Nanobody designs against an MmyB-like ligand binding domain

The nanobody covered a patch of loops and helices that included the target's C-terminal end and mixed leucines and prolines with polar and charged side chains. The target was the MmyB-like transcription regulator ligand binding domain-containing protein of Microbacterium sp. 1.5R. None of these binders was made or assayed, so every structure and outcome is a prediction.

Target sequence: MHAAIPALPEHDPAVVLTSRLDVVHANRRWSALHEPLIEDRNIARMVFLDPLASRFFVHRRHEQSDVVAALNDAASDAARRAEMQSLVEDLDAGNPDFRRLYAGPGLRPLRRDRYIVRHPQIGPLRFVRRTRQVGPYLLRVCTPTSETDRSLALLDLL

Starting nanobody: QVQLQESGGGLVQPGGSLRLSCAASGSNIKFKYTGWYRQDPGKGRELVALIKSGGETSYAGSVKGRFTISRDNAKNTVYLEMSSLKPEDTAVYYCNASGRDPSRTYVGFWGQGTQVTVSS

Predicted starting complex, target first:
């Protein structure tokens, strides 16, 4: 494991992930955005297992489908599948929707760039989310949907 | 069960001052966030001032320099000192206390609100 970890932009909420969606590094605004969630070290755990997930994610089913697609992509060979086995077992044990989605034909929803959450402290927040592969890592950035959006100023209060 | 009771609202002239109080009772849960929110009719609640369990405070830009949040742990009470009040500060003010409890669930409690009216 010698690939350089990508730099994070400082302005928009951003995170660097492994291919199995472990959080490697996150900027302050990304951390403030997700602080209410206790499964904060892995996106798949966050979406499937966090007790707050159903209240926090406005489009939770979309988030679940994106996670499953990412994990299926990451499990491209037997060594990768072995690395993921404990995560997959935890998700399967903790959420019956995961087993169905992971075993299924791999649906691809068209609304993959919208990220909308209900933050318990500051209310609804809306972003365009982009994910880009950088070497073995994923760089994910959440950009507010308009210049007049106050999402970043609200996150700075936390 | 935790209950929050706000008090201290009222009618004041522009430039006046008020002190809002939020008294907590019922449980000794330590909350990560305690704060004041305000609400105009037909709109959502807006965060005005926040105090964290460690004592750090933050303020919405519209009130910074005019409002001060503070906590008295002996009385289980959080205050909002409001000065240089403007007609735009007219709203119902709500106290909220929130955070994770020992069971790792996220909990939050609201008071019933206190009216602040700034007009001549």

Residues are numbered sequentially along each chain, without an antibody numbering scheme. All edits were to the nanobody, and each design was compared with the parent sequence, the best one up to that point.

1. L50N/Y59R/S98A changed Leu50 and Tyr59 in CDR2 and Ser98 in CDR3. Leu50 grazed target Gln121, Leu157 and Leu158, Tyr59 grazed Leu157, and Ser98 hydrogen-bonded to Gln121. The design underperformed badly in silico and gave no reliable pose. Losing that bond, or placing polar groups beside leucines, may have been responsible.

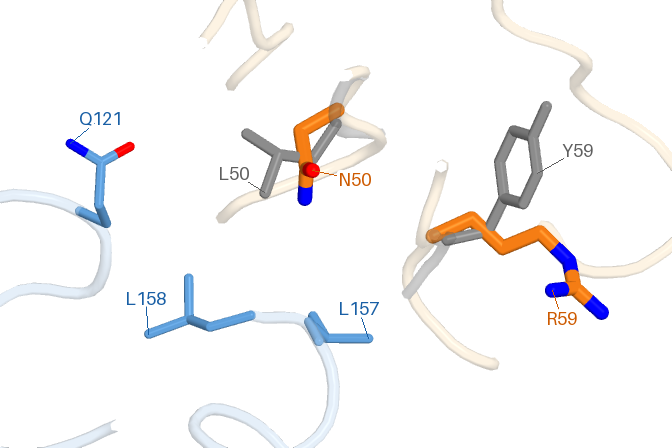
L50N and Y59R are laid onto the parent pose near target Gln121, Leu157 and Leu158, with old side chains gray, new ones orange and target residues blue. Dashes in these pictures mark polar contacts in a single prediction; only those that persist from model to model count as bonds in the text.

2. In Y33L/S58A/R100Y, Tyr33 of CDR1 had rested on target Gln121 and Leu158, and Ser58 of CDR2 had touched target Leu157 and hydrogen-bonded to its backbone. Arg100 of CDR3 had bonded to the backbone of target Glu35 and Leu37 and leaned on Ile38. In silico it underperformed by a wide margin, with no dependable placement. Lost backbone hydrogen bonds were one possible cause.

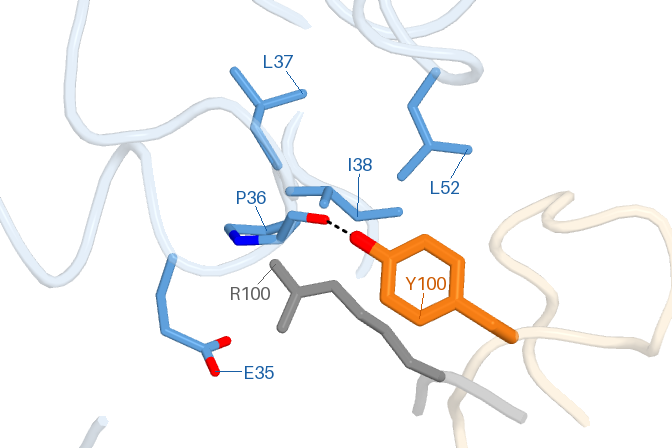
R100Y is shown with target Glu35, Leu37 and Ile38.

3. Y33A/R104G removed the Tyr33 ring from target Gln121 and Leu158, and the CDR3 Arg104 side chain from target Ile38. It greatly underperformed the parent sequence in silico. No clear pose emerged, perhaps because such small replacements offered little packing surface.

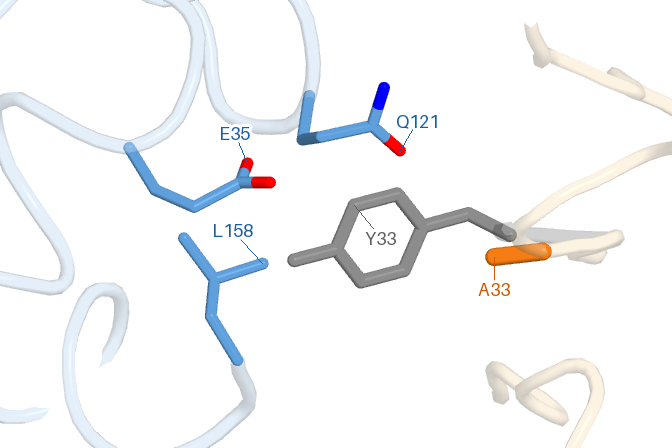
Y33A is laid onto the parent pose beside target Glu35, Gln121 and Leu158.

4. Y33K/S103R put positive charges in place of Tyr33, which lay against target Gln121 and Leu158, and CDR3 Ser103, which had no lasting contact. The pair underperformed severely in silico. Its pose was uncertain, leaving no contacts to explain why.

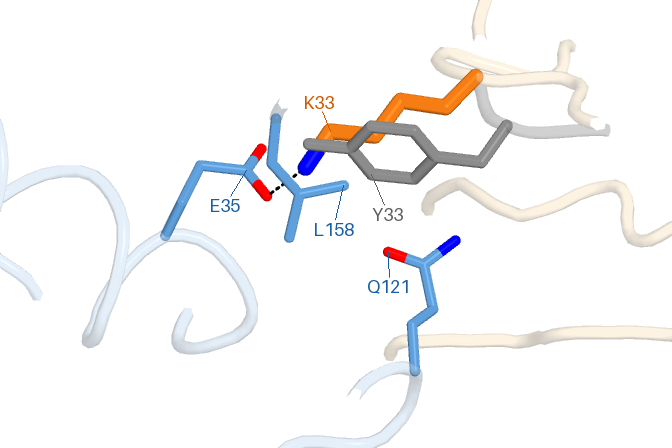
Y33K appears with target Glu35, Gln121 and Leu158.

5. S58G/Y106F removed two hydroxyls. Ser58 had bonded to the backbone of target Leu157, while CDR3 Tyr106 had nestled against target Pro36, Leu52 and Pro120 and hydrogen-bonded to Gln121. The design underperformed heavily in silico and could not be placed reliably. Phenylalanine kept the ring, so lost hydrogen bonding at either site was a plausible cause.

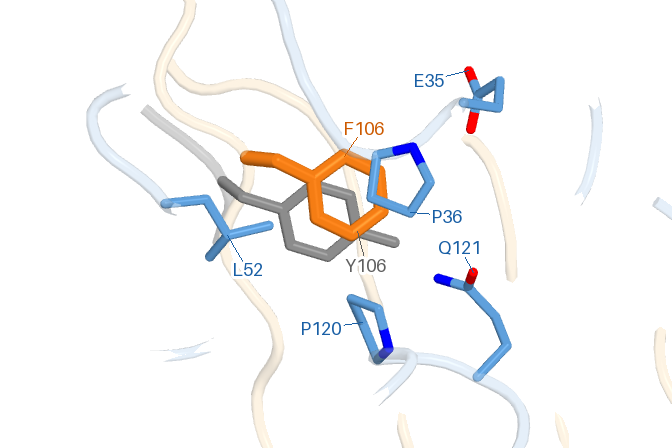
Y106F sits among target Pro36, Leu52, Pro120 and Gln121.

6. Y33N/S58G changed two neighbours of the target's C-terminus, Tyr33 on target Leu158 and Ser58 on target Leu157. The parent sequence far outperformed it in silico. There was no trustworthy pose, and both smaller residues may have given up packing against those leucines.

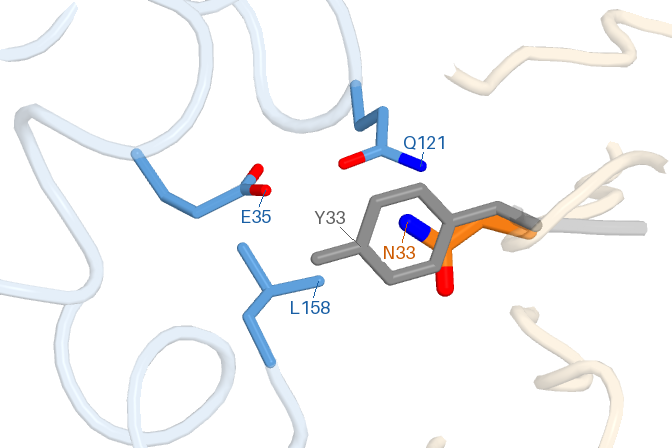
Y33N is drawn beside target Glu35, Gln121 and Leu158.

7. Y33F/S58N took the hydroxyl off the ring lying on target Gln121 and Leu158, and enlarged the serine bonded to target Leu157. It underperformed sharply in silico, without a settled pose. Asparagine may have fitted poorly, but the two edits could not be separated.

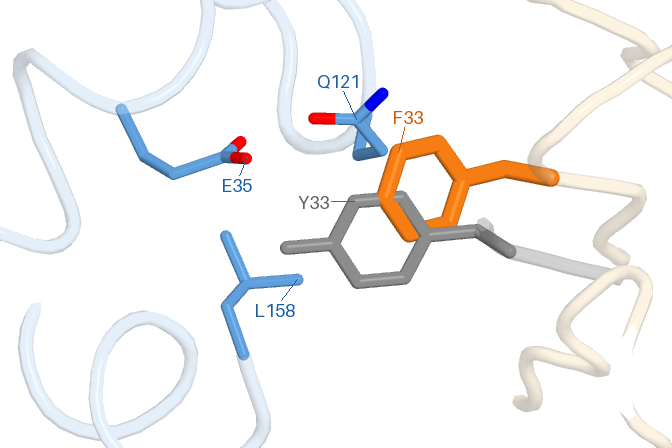
Y33F is shown near target Glu35, Gln121 and Leu158.

8. Y33N/R104G replaced Tyr33, on target Gln121 and Leu158, and Arg104, on target Ile38. In silico this design underperformed greatly and had no reliable placement. As in design 3, reduced packing at two sites was a possible reason.

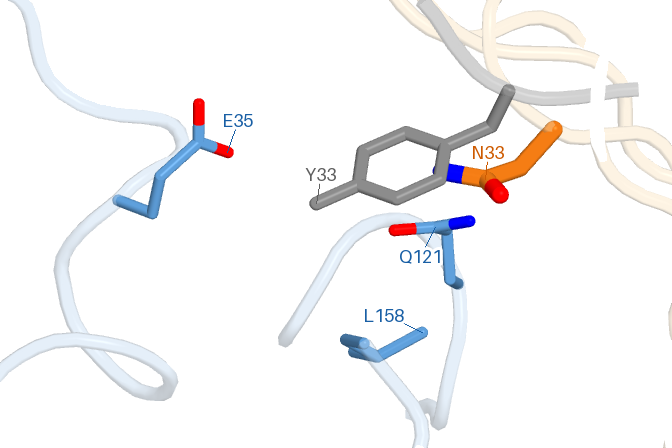
Target Glu35, Gln121 and Leu158 are drawn with Y33N.

9. I29V/Y33F trimmed CDR1 Ile29, which had no persistent contact, and Tyr33, which met target Gln121 and Leu158. It underperformed by a large margin in silico, and no convincing pose remained. The contacts did not explain so large an effect from such mild edits; the starting pose may have been fragile.

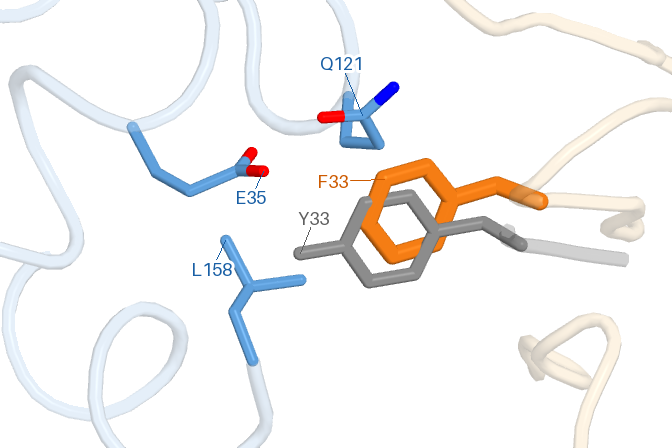
Y33F appears beside target Glu35, Gln121 and Leu158.

10. R100W/Y106W placed two tryptophans in CDR3. Arg100 had bonded to the backbone of target Glu35 and Leu37, and Tyr106 had touched target Pro36, Leu52, Pro120 and Gln121. The design underperformed badly in silico, with its pose unresolved. The bulky rings probably could not reproduce the original hydrogen bonds.

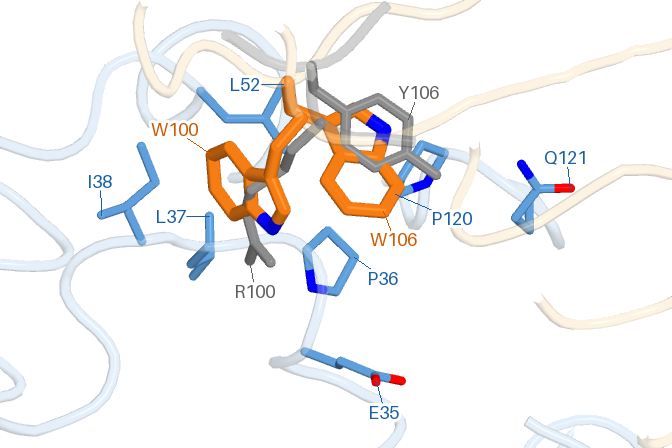
R100W and Y106W are shown with target Glu35, Pro36, Leu37, Leu52, Pro120 and Gln121.

11. Y33K/T105I/G108N replaced Tyr33, on target Gln121 and Leu158, along with CDR3 Thr105 and Gly108, neither of which had a stable contact. It outperformed the starting design in silico and became the parent sequence. Lys33 formed a salt bridge with target Glu35, Ile105 lay against target Pro51, and Asn108 hydrogen-bonded to target Gln121 and the Pro120 backbone. Framework Tyr37 and Trp110 now pressed on Gln121, although Tyr37 lost its bond to that residue's backbone. Binder Lys32 and Lys52 stopped packing against target Glu35 and Leu158, respectively. Each new side chain suited its partner in charge or polarity, but Y33K had also been in design 4, so the gain probably depended on the accompanying edits.

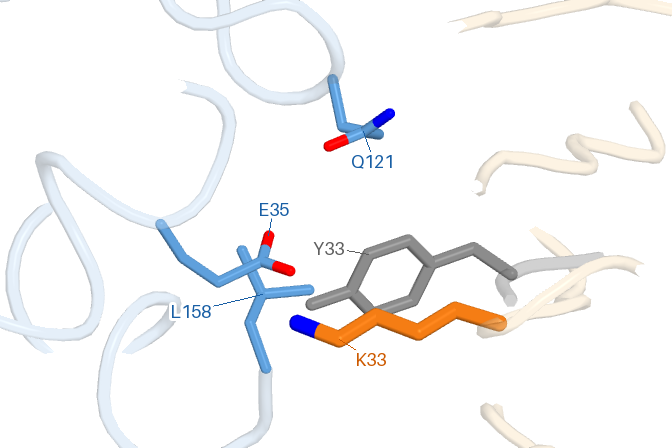
Y33K is drawn with target Glu35, Gln121 and Leu158.

12. K30N/R104G changed CDR1 Lys30, which had no regular contact, and Arg104, which now only brushed target Ile38. The design underperformed in silico. Its contacts were essentially unchanged and did not explain the decline, though glycine may have loosened CDR3.

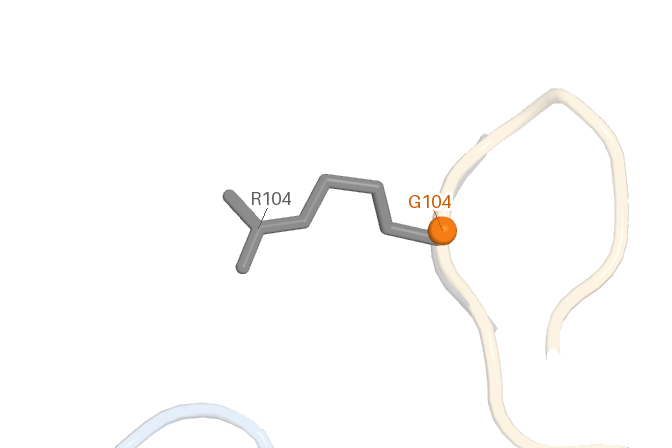
R104G is shown with no target residue near enough to draw.

13. N96S/R104L shortened CDR3 Asn96, which hydrogen-bonded to target Gln121, and removed the charge of Arg104 at the edge of target Ile38. In silico it underperformed severely, leaving no dependable pose. Serine may have been too short to reach the glutamine, although the lost arginine could also have mattered.

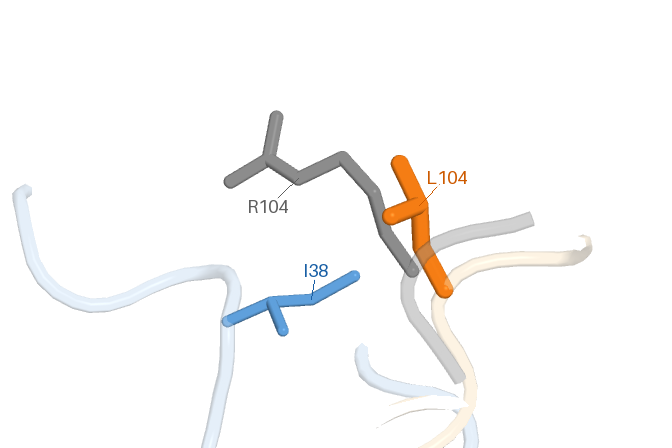
R104L is laid onto the parent pose beside target Ile38.

14. K30N/P102A altered Lys30 in CDR1 and Pro102 in CDR3, both without sustained target contact. It outperformed the parent sequence in silico, and both edits were kept. Neither new residue engaged the target, but binder Arg104 gained a salt bridge to target Glu39, while binder Arg100 ceased packing against target Ile38. Removing proline may have let CDR3 turn toward the acidic residue, though no design isolated that edit.

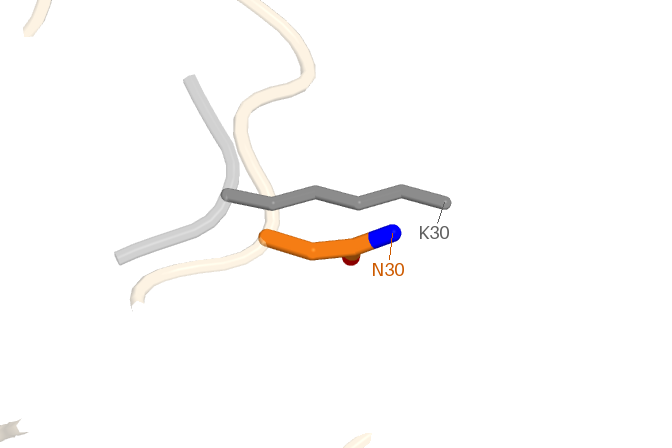
K30N appears with no target residue within drawing distance.

15. S58A/S103R changed Ser58, which touched target Leu157 and bonded to its backbone, and Ser103, which had no consistent partner. This design outperformed in silico and was carried forward. Ala58 lost the bond but stayed against the leucine, a reasonable setting for a methyl group. Arg103 found no lasting contact, and binder Tyr106 added packing against target Glu35. Extra positive charge may have suited the target's glutamates. These edits had appeared separately in designs 2 and 4, so their value probably depended on the surrounding sequence.

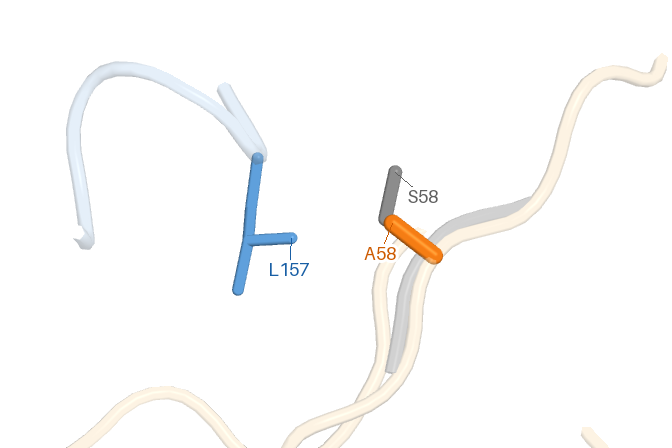
S58A is shown next to target Leu157.

16. I105Y/Y106W enlarged Ile105, on target Pro51, and Tyr106, which met target Glu35, Pro36, Leu52 and Pro120 and bonded to Gln121. It underperformed heavily in silico. Tyr105 kept target Pro51 and added Ile38, but Trp106 lost both Leu52 and the Gln121 bond. Binder Ser98 gained a bond to target Gln121 as binder Asn96 lost its packing there, and binder Arg100 lost its bond to the target Pro36 backbone and its packing against Glu39. The larger rings probably shifted CDR3 out of a close fit.

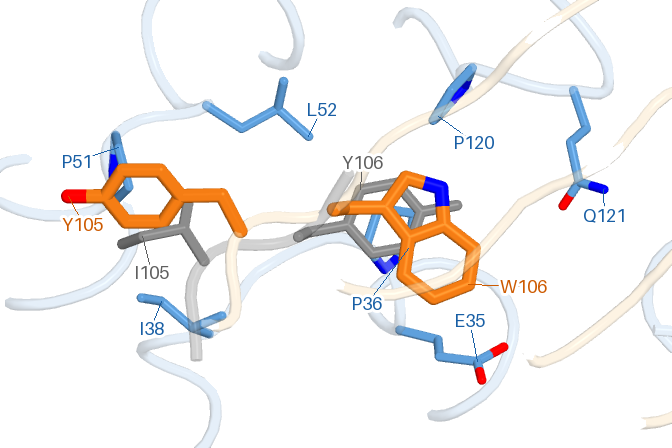
I105Y and Y106W are drawn with target Pro36, Ile38, Pro51, Leu52, Pro120 and Gln121.

17. K33E/I105G/Y106K reversed the charge paired with target Glu35, removed the side chain on target Pro51, and replaced the ring among target Pro36, Leu52 and Pro120. The parent sequence far outperformed it in silico, and the variant had no reliable pose. Charge repulsion, lost packing and a lysine in nonpolar surroundings could each have contributed.

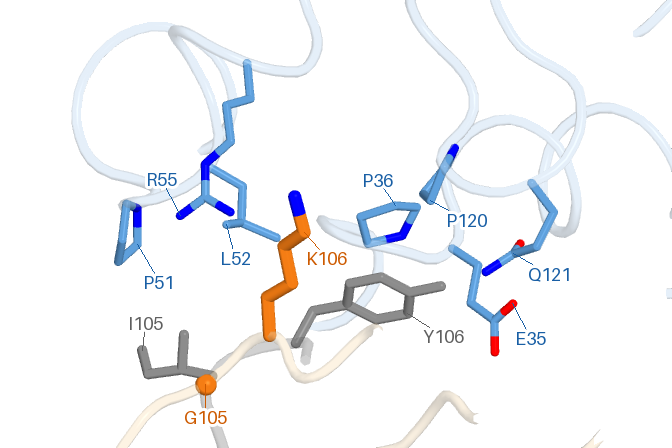
I105G and Y106K are laid onto the parent pose near target Pro36, Pro51, Leu52, Pro120 and Gln121.

Design 15 was the best overall. It carried K30N/Y33K/S58A/P102A/S103R/T105I/G108N, far outperformed the starting nanobody in silico, and had a confidently predicted interface.

Final nanobody: QVQLQESGGGLVQPGGSLRLSCAASGSNINFKKTGWYRQDPGKGRELVALIKSGGETAYAGSVKGRFTISRDNAKNTVYLEMSSLKPEDTAVYYCNASGRDARRIYVNFWGQGTQVTVSS

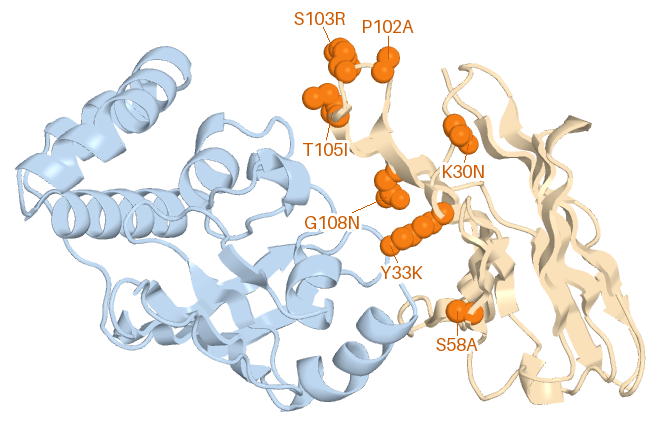
The whole final complex is shown with the target pale blue, the binder pale orange and side chains that differ from the start as orange spheres.

The predictions favored an interface carried mainly by CDR3. Binder Tyr106 supplied a ring for target Pro36, Leu52 and Pro120 and a hydrogen bond for Gln121, while nonpolar Ile105 covered target Pro51. Target Gln121 also took hydrogen bonds from binder Asn96 and Asn108 and aromatic packing from framework Tyr37 and Trp110. The target's glutamates were matched by positive side chains, Glu35 by binder Lys33 and Glu39 by binder Arg100 and Arg104. Target Leu157 and Leu158 were met by the binder's nonpolar Leu47, Leu50 and Ala58, with a backbone hydrogen bond from Lys52.

Because edits always came in groups, these preferences remain inferences. The predictions disfavored designs that replaced binder Tyr106, even with another aromatic residue, removed Arg100 or Arg104, shortened Asn96, or put an acid at position 33. They favored keeping those contacts and adding complementary ones around them.